Student: The target is 5-formyltetrahydrofolate cyclo-ligase: MQDHTEQKSRLRSKLRQSRDLMDESTRQQVMTEINVVTKRELERLRQDKWKLGSKQLMIFSYLSYGSEASTAFLFEEGWKHGDRMLAPKVQANPARMELRRVLGEQDIQPGIWGIPEPKNSCELLQPESWPDIDLVIVPGLGYDLHGGRIGYGGGYYDRFAETLAAKCAMTDKRPLMAAFVLPGQLQDEIPMDPLDLRIDLLMTTEGILHIE

The starting minibinder is: ESELQKMLDHAEDELKEDVDEDVFEQLKDAFYDLEDEGLADDLEEQKEAIKEVGEKNGDESFEELVRESFARYFRS

The two are predicted to dock like this:
Amino acid sequence: MQDHTEQKSRLRSKLRQSRDLMDESTRQQVMTEINVVTKRELERLRQDKWKLGSKQLMIFSYLSYGSEASTAFLFEEGWKHGDRMLAPKVQANPARMELRRVLGEQDIQPGIWGIPEPKNSCELLQPESWPDIDLVIVPGLGYDLHGGRIGYGGGYYDRFAETLAAKCAMTDKRPLMAAFVLPGQLQDEIPMDPLDLRIDLLMTTEGILHIE
Amino acid sequence: ESELQKMLDHAEDELKEDVDEDVFEQLKDAFYDLEDEGLADDLEEQKEAIKEVGEKNGDESFEELVRESFARYFRS
Repeated sequence: MQDHTEQKSRLRSKLRQSRDLMDESTRQQVMTEINVVTKRELERLRQDKWKLGSKQLMIFSYLSYGSEASTAFLFEEGWKHGDRMLAPKVQANPARMELRRVLGEQDIQPGIWGIPEPKNSCELLQPESWPDIDLVIVPGLGYDLHGGRIGYGGGYYDRFAETLAAKCAMTDKRPLMAAFVLPGQLQDEIPMDPLDLRIDLLMTTEGILHIE
Repeated sequence: ESELQKMLDHAEDELKEDVDEDVFEQLKDAFYDLEDEGLADDLEEQKEAIKEVGEKNGDESFEELVRESFARYFRS
């Protein structure tokens, strides 16, 4: 049985260093370009959902900080269009993420170790309703063209995806899993374990890359 | 394996080229002492433990390195 642990650790270190070395002006310009692509995808998703009787998207995304691909535009665009915007609040015992609806910047506070998070007063989305999410923006360090993703190693999004899959098995609905791809994050092949979260689409400066 | 153990193991691996093994072992001991006292989830006690280990070893970068590594763990 092959153990990917050291291979993943070396890859994470490499990718984290590469992202941290990117200067802020370059990161901002890249995100300006990715935001154009993202806006078009949101418009397409709204049009598809309108055909099903609703104009409101439900979007779950991390609240970016540091050298992460910025999610600020995504939240602002969603609020502008009346979408249900969800952000994670991390719990340690048991170890999991709560998904809470944020209505604007006033609902966001510094969280554990400085990670932005929703306030406790924000509406909780129960896991039974997670299959109704239209789009999930997943953070990560690297991606491949086979749906592979490597994160920081804490497993919070992988555990989220496992719970989501169990809930989706009880319905006919499944969220699209997406990621923003910064320069240097696209890899030939990401080492993947059977239960690791997989990505459906990548948002890049060159456009949307659909996996499968 | 407890959430505390996973968080500490993650940081130890991430910081192995930046922090001496002996210094990181002191942090692990301090956090396990907090766990024995029922304070494993007490963020302020954890922050103080990190600060004290850095000060005892004269490592001015230690606190920031550890805090950033812990933040990445919870972003995963």

Tutor: Every structure and outcome here is a computational prediction, not a measurement.

Student: Does alanine in place of the binder's Arg75 reduce its affinity for the target?

Tutor: No, predicted affinity stays about level. Arginine forms a salt bridge with target Glu68, hydrogen-bonds to the Leu63 backbone and lies against Tyr62, Tyr65, Pro139 and Tyr152. Alanine gives up nearly all of this, so those contacts seem worth less than they look. The starting design remains the running best.

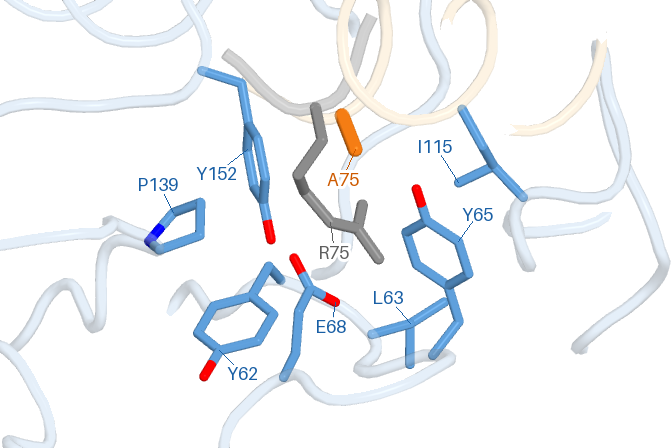
Alanine in place of Arg75 near target Tyr65, Glu68 and Tyr152, with the old side chain gray, the new orange and target residues blue. Dashes in these pictures mark polar contacts in a single prediction; the text counts only contacts that most of the models share.

Student: Could isoleucine in place of Phe74 weaken the interaction?

Tutor: Unlikely; it is predicted to stay similar. Both side chains meet target Val90, Ile112 and Tyr156, and isoleucine trades Trp113 for Ile115, plausibly an even hydrophobic exchange. Phe74 stays.

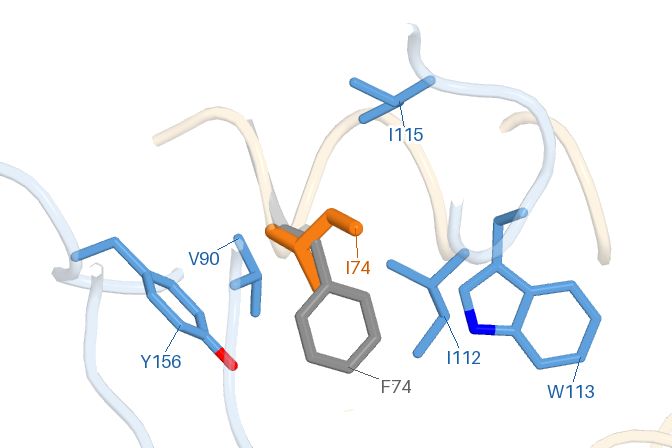
Isoleucine in place of Phe74, with target Val90, Ile112, Trp113, Ile115 and Tyr156.

Student: How would you categorise lysine in place of Arg67: affinity-enhancing, affinity-reducing or affinity-neutral?

Tutor: Affinity-neutral, as modelled. Either long, positive side chain rests against target Trp113. The swap is not kept.

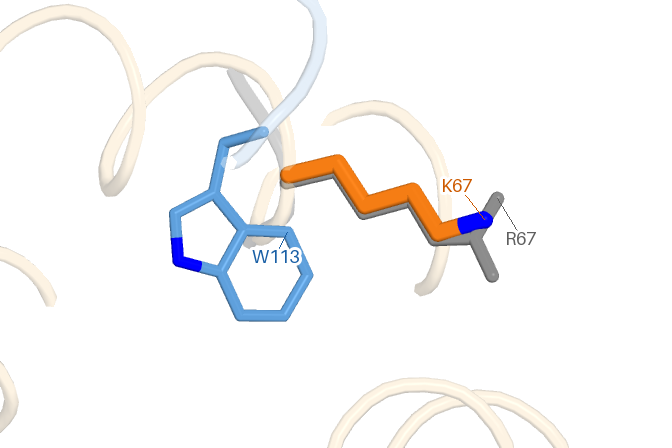
Lysine in place of Arg67, beside target Trp113.

Student: Do serine in place of Asp13, aspartate in place of Glu14 and lysine in place of Arg72 reduce affinity?

Tutor: Yes, predicted affinity falls. Ser13 loses the hydrogen bond to target Ser9. Asp14 keeps the salt bridge to target Arg16, while Lys72 leaves that arginine but still touches target Tyr152. The lost contacts may outweigh any relief of charge repulsion, though no single swap can be blamed. All are dropped.

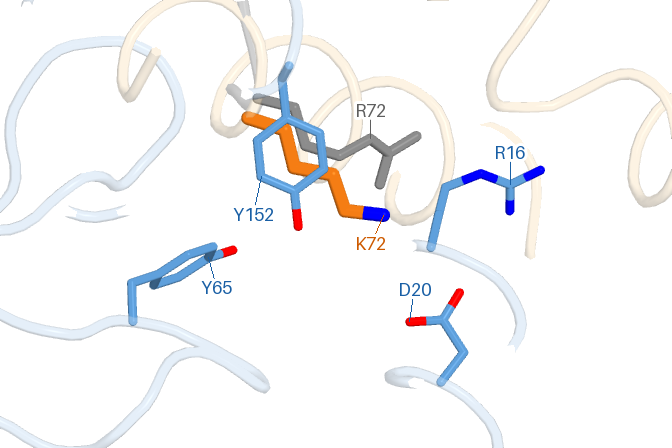
Lysine in place of Arg72, with target Arg16 and Tyr152.

Student: Could glutamate in place of Leu43 weaken the interaction?

Tutor: Unlikely; it is expected to strengthen it. In helix 3, leucine simply leans on target Trp113. Glutamate keeps that contact, reaches target Ile112 and hydrogen-bonds to the Trp113 backbone. That bond, impossible for a leucine side chain, may explain the gain. This becomes the running best.

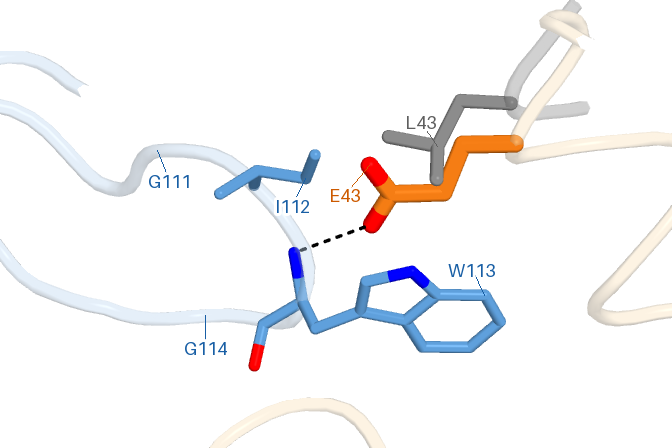
Glutamate in place of Leu43, with target Ile112 and Trp113.

Student: How would you categorise isoleucine in place of Glu3, glycine in place of Glu14 and glutamate in place of Arg75?

Tutor: Strongly affinity-reducing in the prediction, so they are discarded. No reliable bound arrangement emerges, leaving only the old contacts to reason from. Isoleucine cannot make Glu3's hydrogen bond to target Tyr156. Glycine forfeits the salt bridge to target Arg16 and may loosen helix 1, and Glu75 would face the target's negative Glu68. Any of these could contribute.

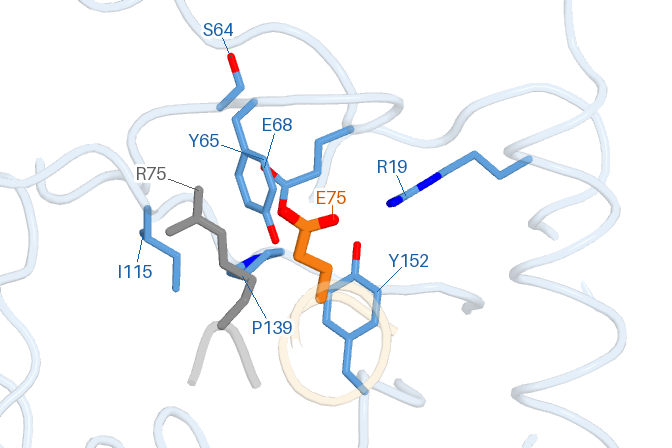
Glutamate in place of Arg75, laid onto the earlier design's pose near target Tyr65, Glu68 and Tyr152.

Student: Do methionine in place of Tyr73 and methionine in place of Arg75 reduce affinity?

Tutor: Yes, computed affinity drops sharply. Tyr73 sits against target Gly154 and Tyr156, which Met73 only grazes. Met75 loses the salt bridge but still touches target Tyr65, Glu68 and Tyr152, and adds Ile115. Since position 75 tolerates alanine, the missing ring at 73 is the likelier cause. The pair is not kept.

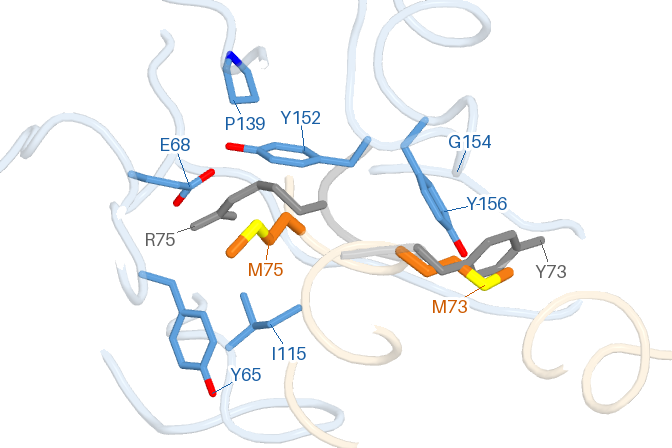
Methionine in place of both Tyr73 and Arg75, with target Tyr65, Glu68, Gly154 and Tyr156.

Student: Could lysine in place of Glu1, aspartate in place of Glu17 and lysine in place of Glu45 weaken the interaction?

Tutor: Unlikely; the prediction is a stronger one. None of these positions touches the target steadily, before or after, so the contacts don't explain it. All three join Glu43 in the running best.

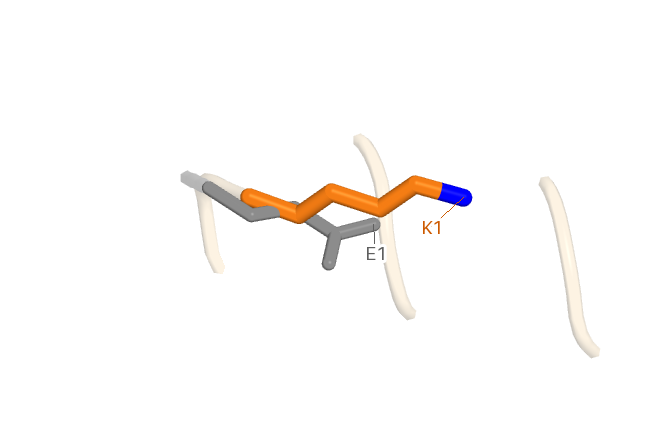
Lysine in place of Glu1, with no target residue near enough to draw.

Student: Which category fits glutamine in place of Met7, serine in place of Glu14 and isoleucine in place of Phe74?

Tutor: Affinity-reducing, by a large predicted margin. Position 7 only brushes target Trp113 either way. Ser14 loses the salt bridge to target Arg16, Ile74 exchanges target Ala92, Ile112 and Trp113 for Ile115, and binder Glu3 lets go of target Ala92 and Tyr156. Ile74 alone is neutral in the starting design, so the other swaps or the combination may be responsible. None is kept.

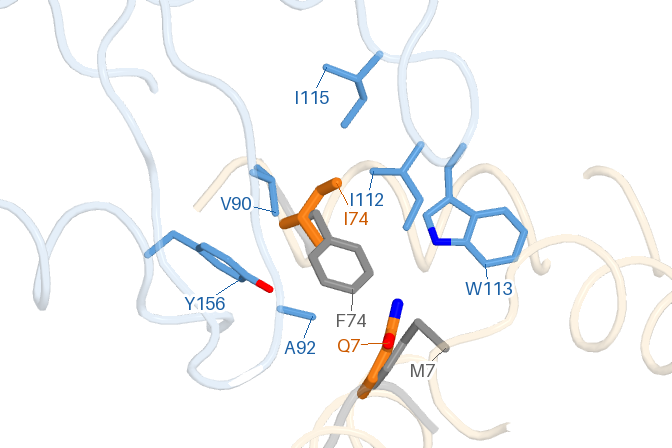
Isoleucine in place of Phe74 and glutamine in place of Met7, with target Val90, Trp113 and Tyr156.

Student: Do valine in place of Arg67 and phenylalanine in place of Ser76 reduce affinity?

Tutor: Yes, modelled affinity declines. Valine still touches target Trp113. The binder's terminal serine hydrogen-bonds to the target backbone at Gly153, Gly154, Tyr156 and Tyr157. Phenylalanine bonds only to Gly154 and lies against target Glu68, Pro139, Tyr152 and Tyr157. Bulk may be a poor substitute for that polar network, though the swaps aren't separated. Both are dropped.

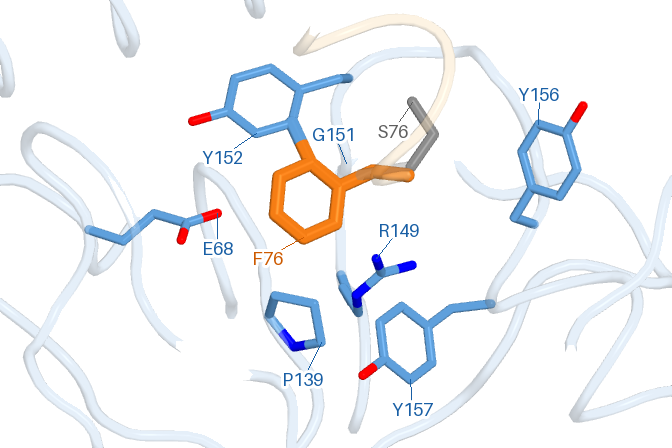
Phenylalanine in place of Ser76, with target Glu68, Pro139, Tyr152 and Tyr157.

Student: Could alanine in place of Arg67 and leucine in place of Phe70 weaken the interaction?

Tutor: Yes, they are predicted to weaken it. Both positions still touch target Trp113, but smaller side chains probably cover its broad ring less well. Binder His10 and Ser76 also lose hydrogen bonds to the target backbone. The running best stands.

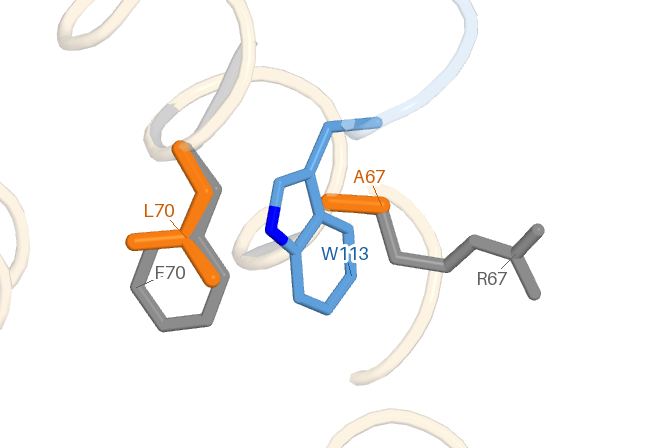
Alanine in place of Arg67 and leucine in place of Phe70, beside target Trp113.

Student: How would you categorise arginine in place of Lys6?

Tutor: Affinity-neutral, by prediction. The charge is unchanged and neither side chain has a lasting target contact. Lys6 stays.

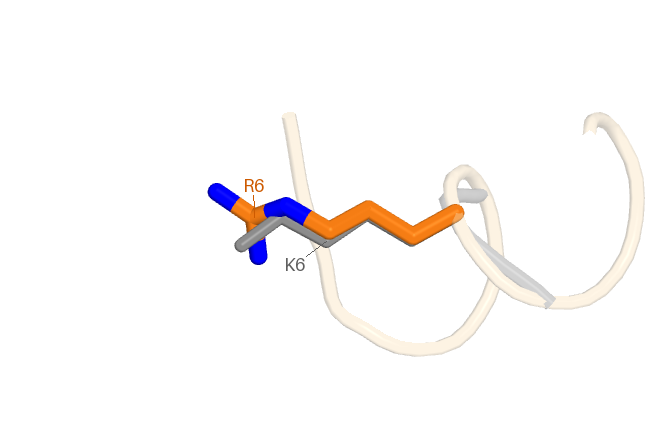
Arginine in place of Lys6, with no target residue near enough to draw.

Student: Do tyrosine in place of His10 and tyrosine in place of Arg75 reduce affinity?

Tutor: Yes, predicted affinity falls steeply. Tyr10 touches target Tyr152 but lacks histidine's hydrogen bond to its backbone. Tyr75 keeps the bond to target Leu63 without the salt bridge, and binder Arg72 comes away from target Arg16 and Tyr152. That salt bridge appears dispensable, so losing His10 or accommodating the larger rings may be the cost. Neither is kept.

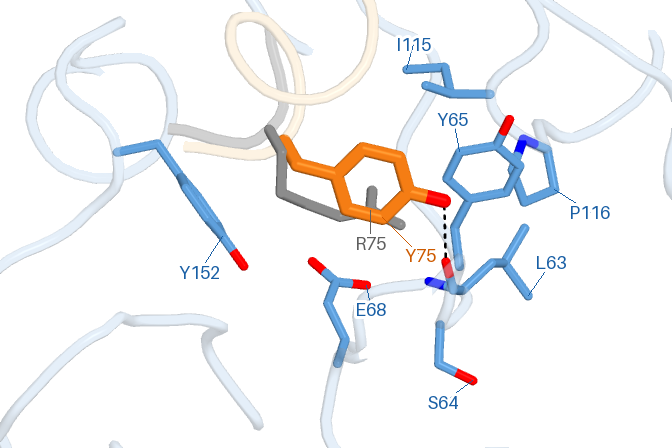
Tyrosine in place of Arg75, with target Leu63, Tyr65, Glu68 and Tyr152.

Student: Could serine in place of Asp13, tryptophan in place of Phe70 and tyrosine in place of Phe74 weaken the interaction?

Tutor: Yes, it is expected to weaken greatly. Ser13 still bonds to target Ser9 and Trp70 still meets target Trp113. Binder Tyr74 and Glu3 lose target Ala92, and binder Glu43 no longer rests on Trp113. The larger aromatics may fit poorly, but such modest contact changes don't fully explain the drop. The swaps are discarded.

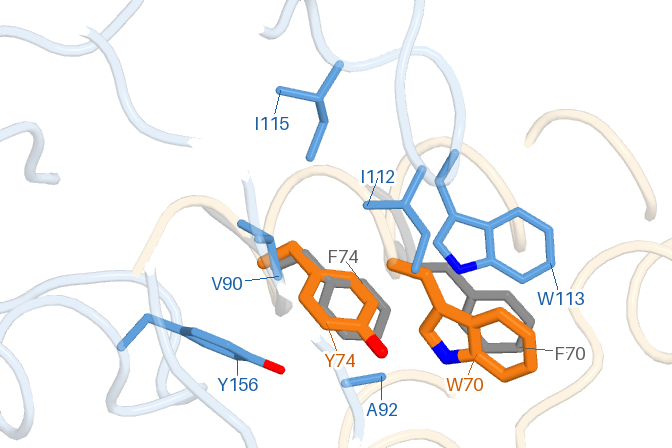
Tyrosine in place of Phe74 and tryptophan in place of Phe70, with target Val90, Ala92 and Trp113.

Student: Which category fits alanine in place of Tyr73?

Tutor: Strongly affinity-reducing, as computed, and the binder can no longer be placed with confidence. This lone swap suggests that the ring lying against target Gly154 and Tyr156 is an anchor, consistent with the earlier Met73 trial. Tyr73 stays.

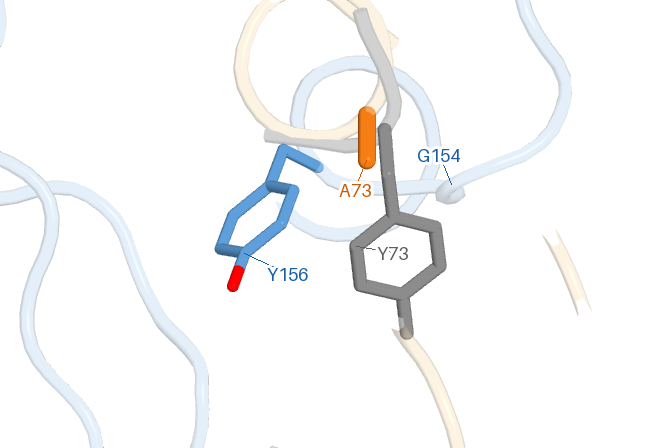
Alanine in place of Tyr73, with target Gly154 and Tyr156.

Student: Do glutamine in place of the binder's own Glu68 and methionine in place of Arg75 reduce affinity?

Tutor: No, they raise predicted affinity. Binder position 68 has no stable target contact either way. Met75 lies against target Tyr65, Glu68 and Ile115 without a salt bridge, perhaps avoiding the cost of burying a charge. Binder Arg67 shifts from leaning on target Trp113 to hydrogen-bonding with its backbone and with target Tyr65. Neither swap earns the credit alone, and both enter the running best.

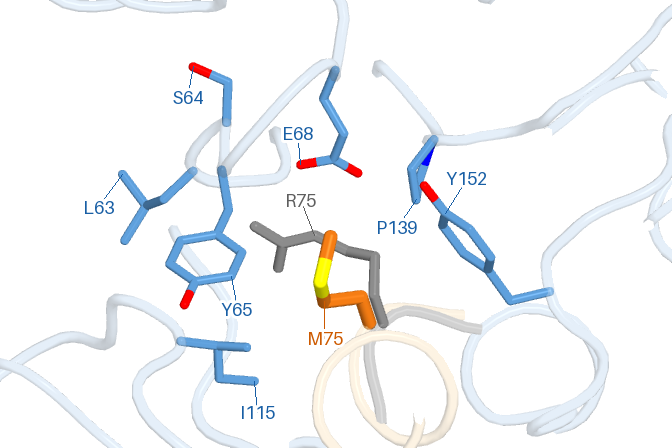
Methionine in place of Arg75, with target Tyr65, Glu68 and Ile115.

Student: Could arginine in place of Lys6, glutamine in place of Met7 and isoleucine in place of Val23 weaken the interaction?

Tutor: Yes, the prediction is much weaker binding. Met7 now rests on target Trp113, which the more polar glutamine scarcely reaches, and binder Phe74 loses target Ala92. Positions 6 and 23 make no steady target contact, although Ile23 might disturb the binder's own fold. The cause isn't isolated, and none is kept.

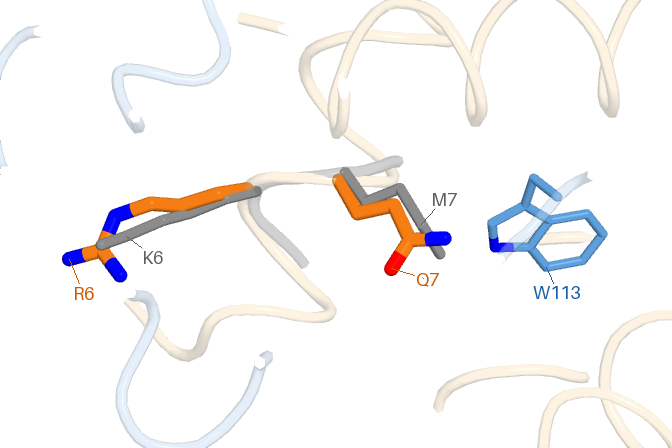
Glutamine in place of Met7 and arginine in place of Lys6, with target Trp113.

Student: Which design is best overall?

Tutor: The one carrying Lys1, Asp17, Glu43, Lys45, Gln68 and Met75. It is predicted to bind far better than the start, with a confidently modelled interface: KSELQKMLDHAEDELKDDVDEDVFEQLKDAFYDLEDEGLADDEEKQKEAIKEVGEKNGDESFEELVRQSFARYFMS

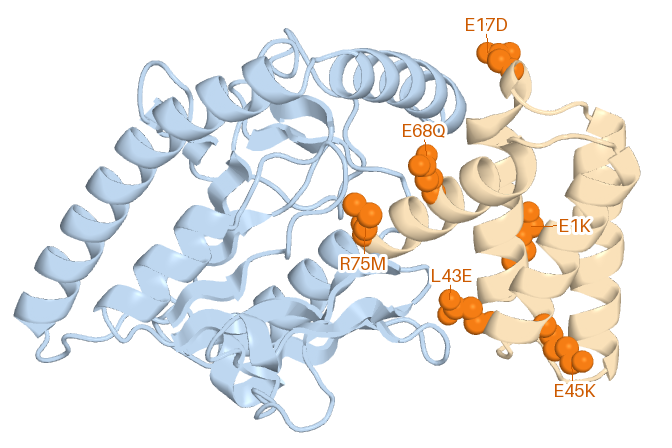
The final complex, with the target pale blue, the binder pale orange and side chains that differ from the start as orange spheres.

Student: What does this target want from a binder?

Tutor: The predictions favor a ring at binder position 73, where tyrosine lies against target Gly154 and Tyr156, and a hydrogen-bond acceptor at 43, where glutamate reaches the backbone of target Trp113. Single swaps support both. Position 74 suits a hydrophobic side chain, phenylalanine or, in the starting design, isoleucine. Position 75 needs no salt bridge, and methionine there does well alongside binder Gln68.

More tentatively, the grouped swaps favor surrounding target Trp113 with the binder's Met7, Phe70 and a long side chain at 67. They also favor keeping His10 and a small, polar Ser76 for bonds to the target backbone, and acidic residues at 13 and 14 facing target Ser9 and Arg16. Above all, the predictions argue against removing the ring at 73. They also suggest avoiding bulk at 76, larger aromatics at 70 and 74 together, and a negative charge at 75 facing target Glu68.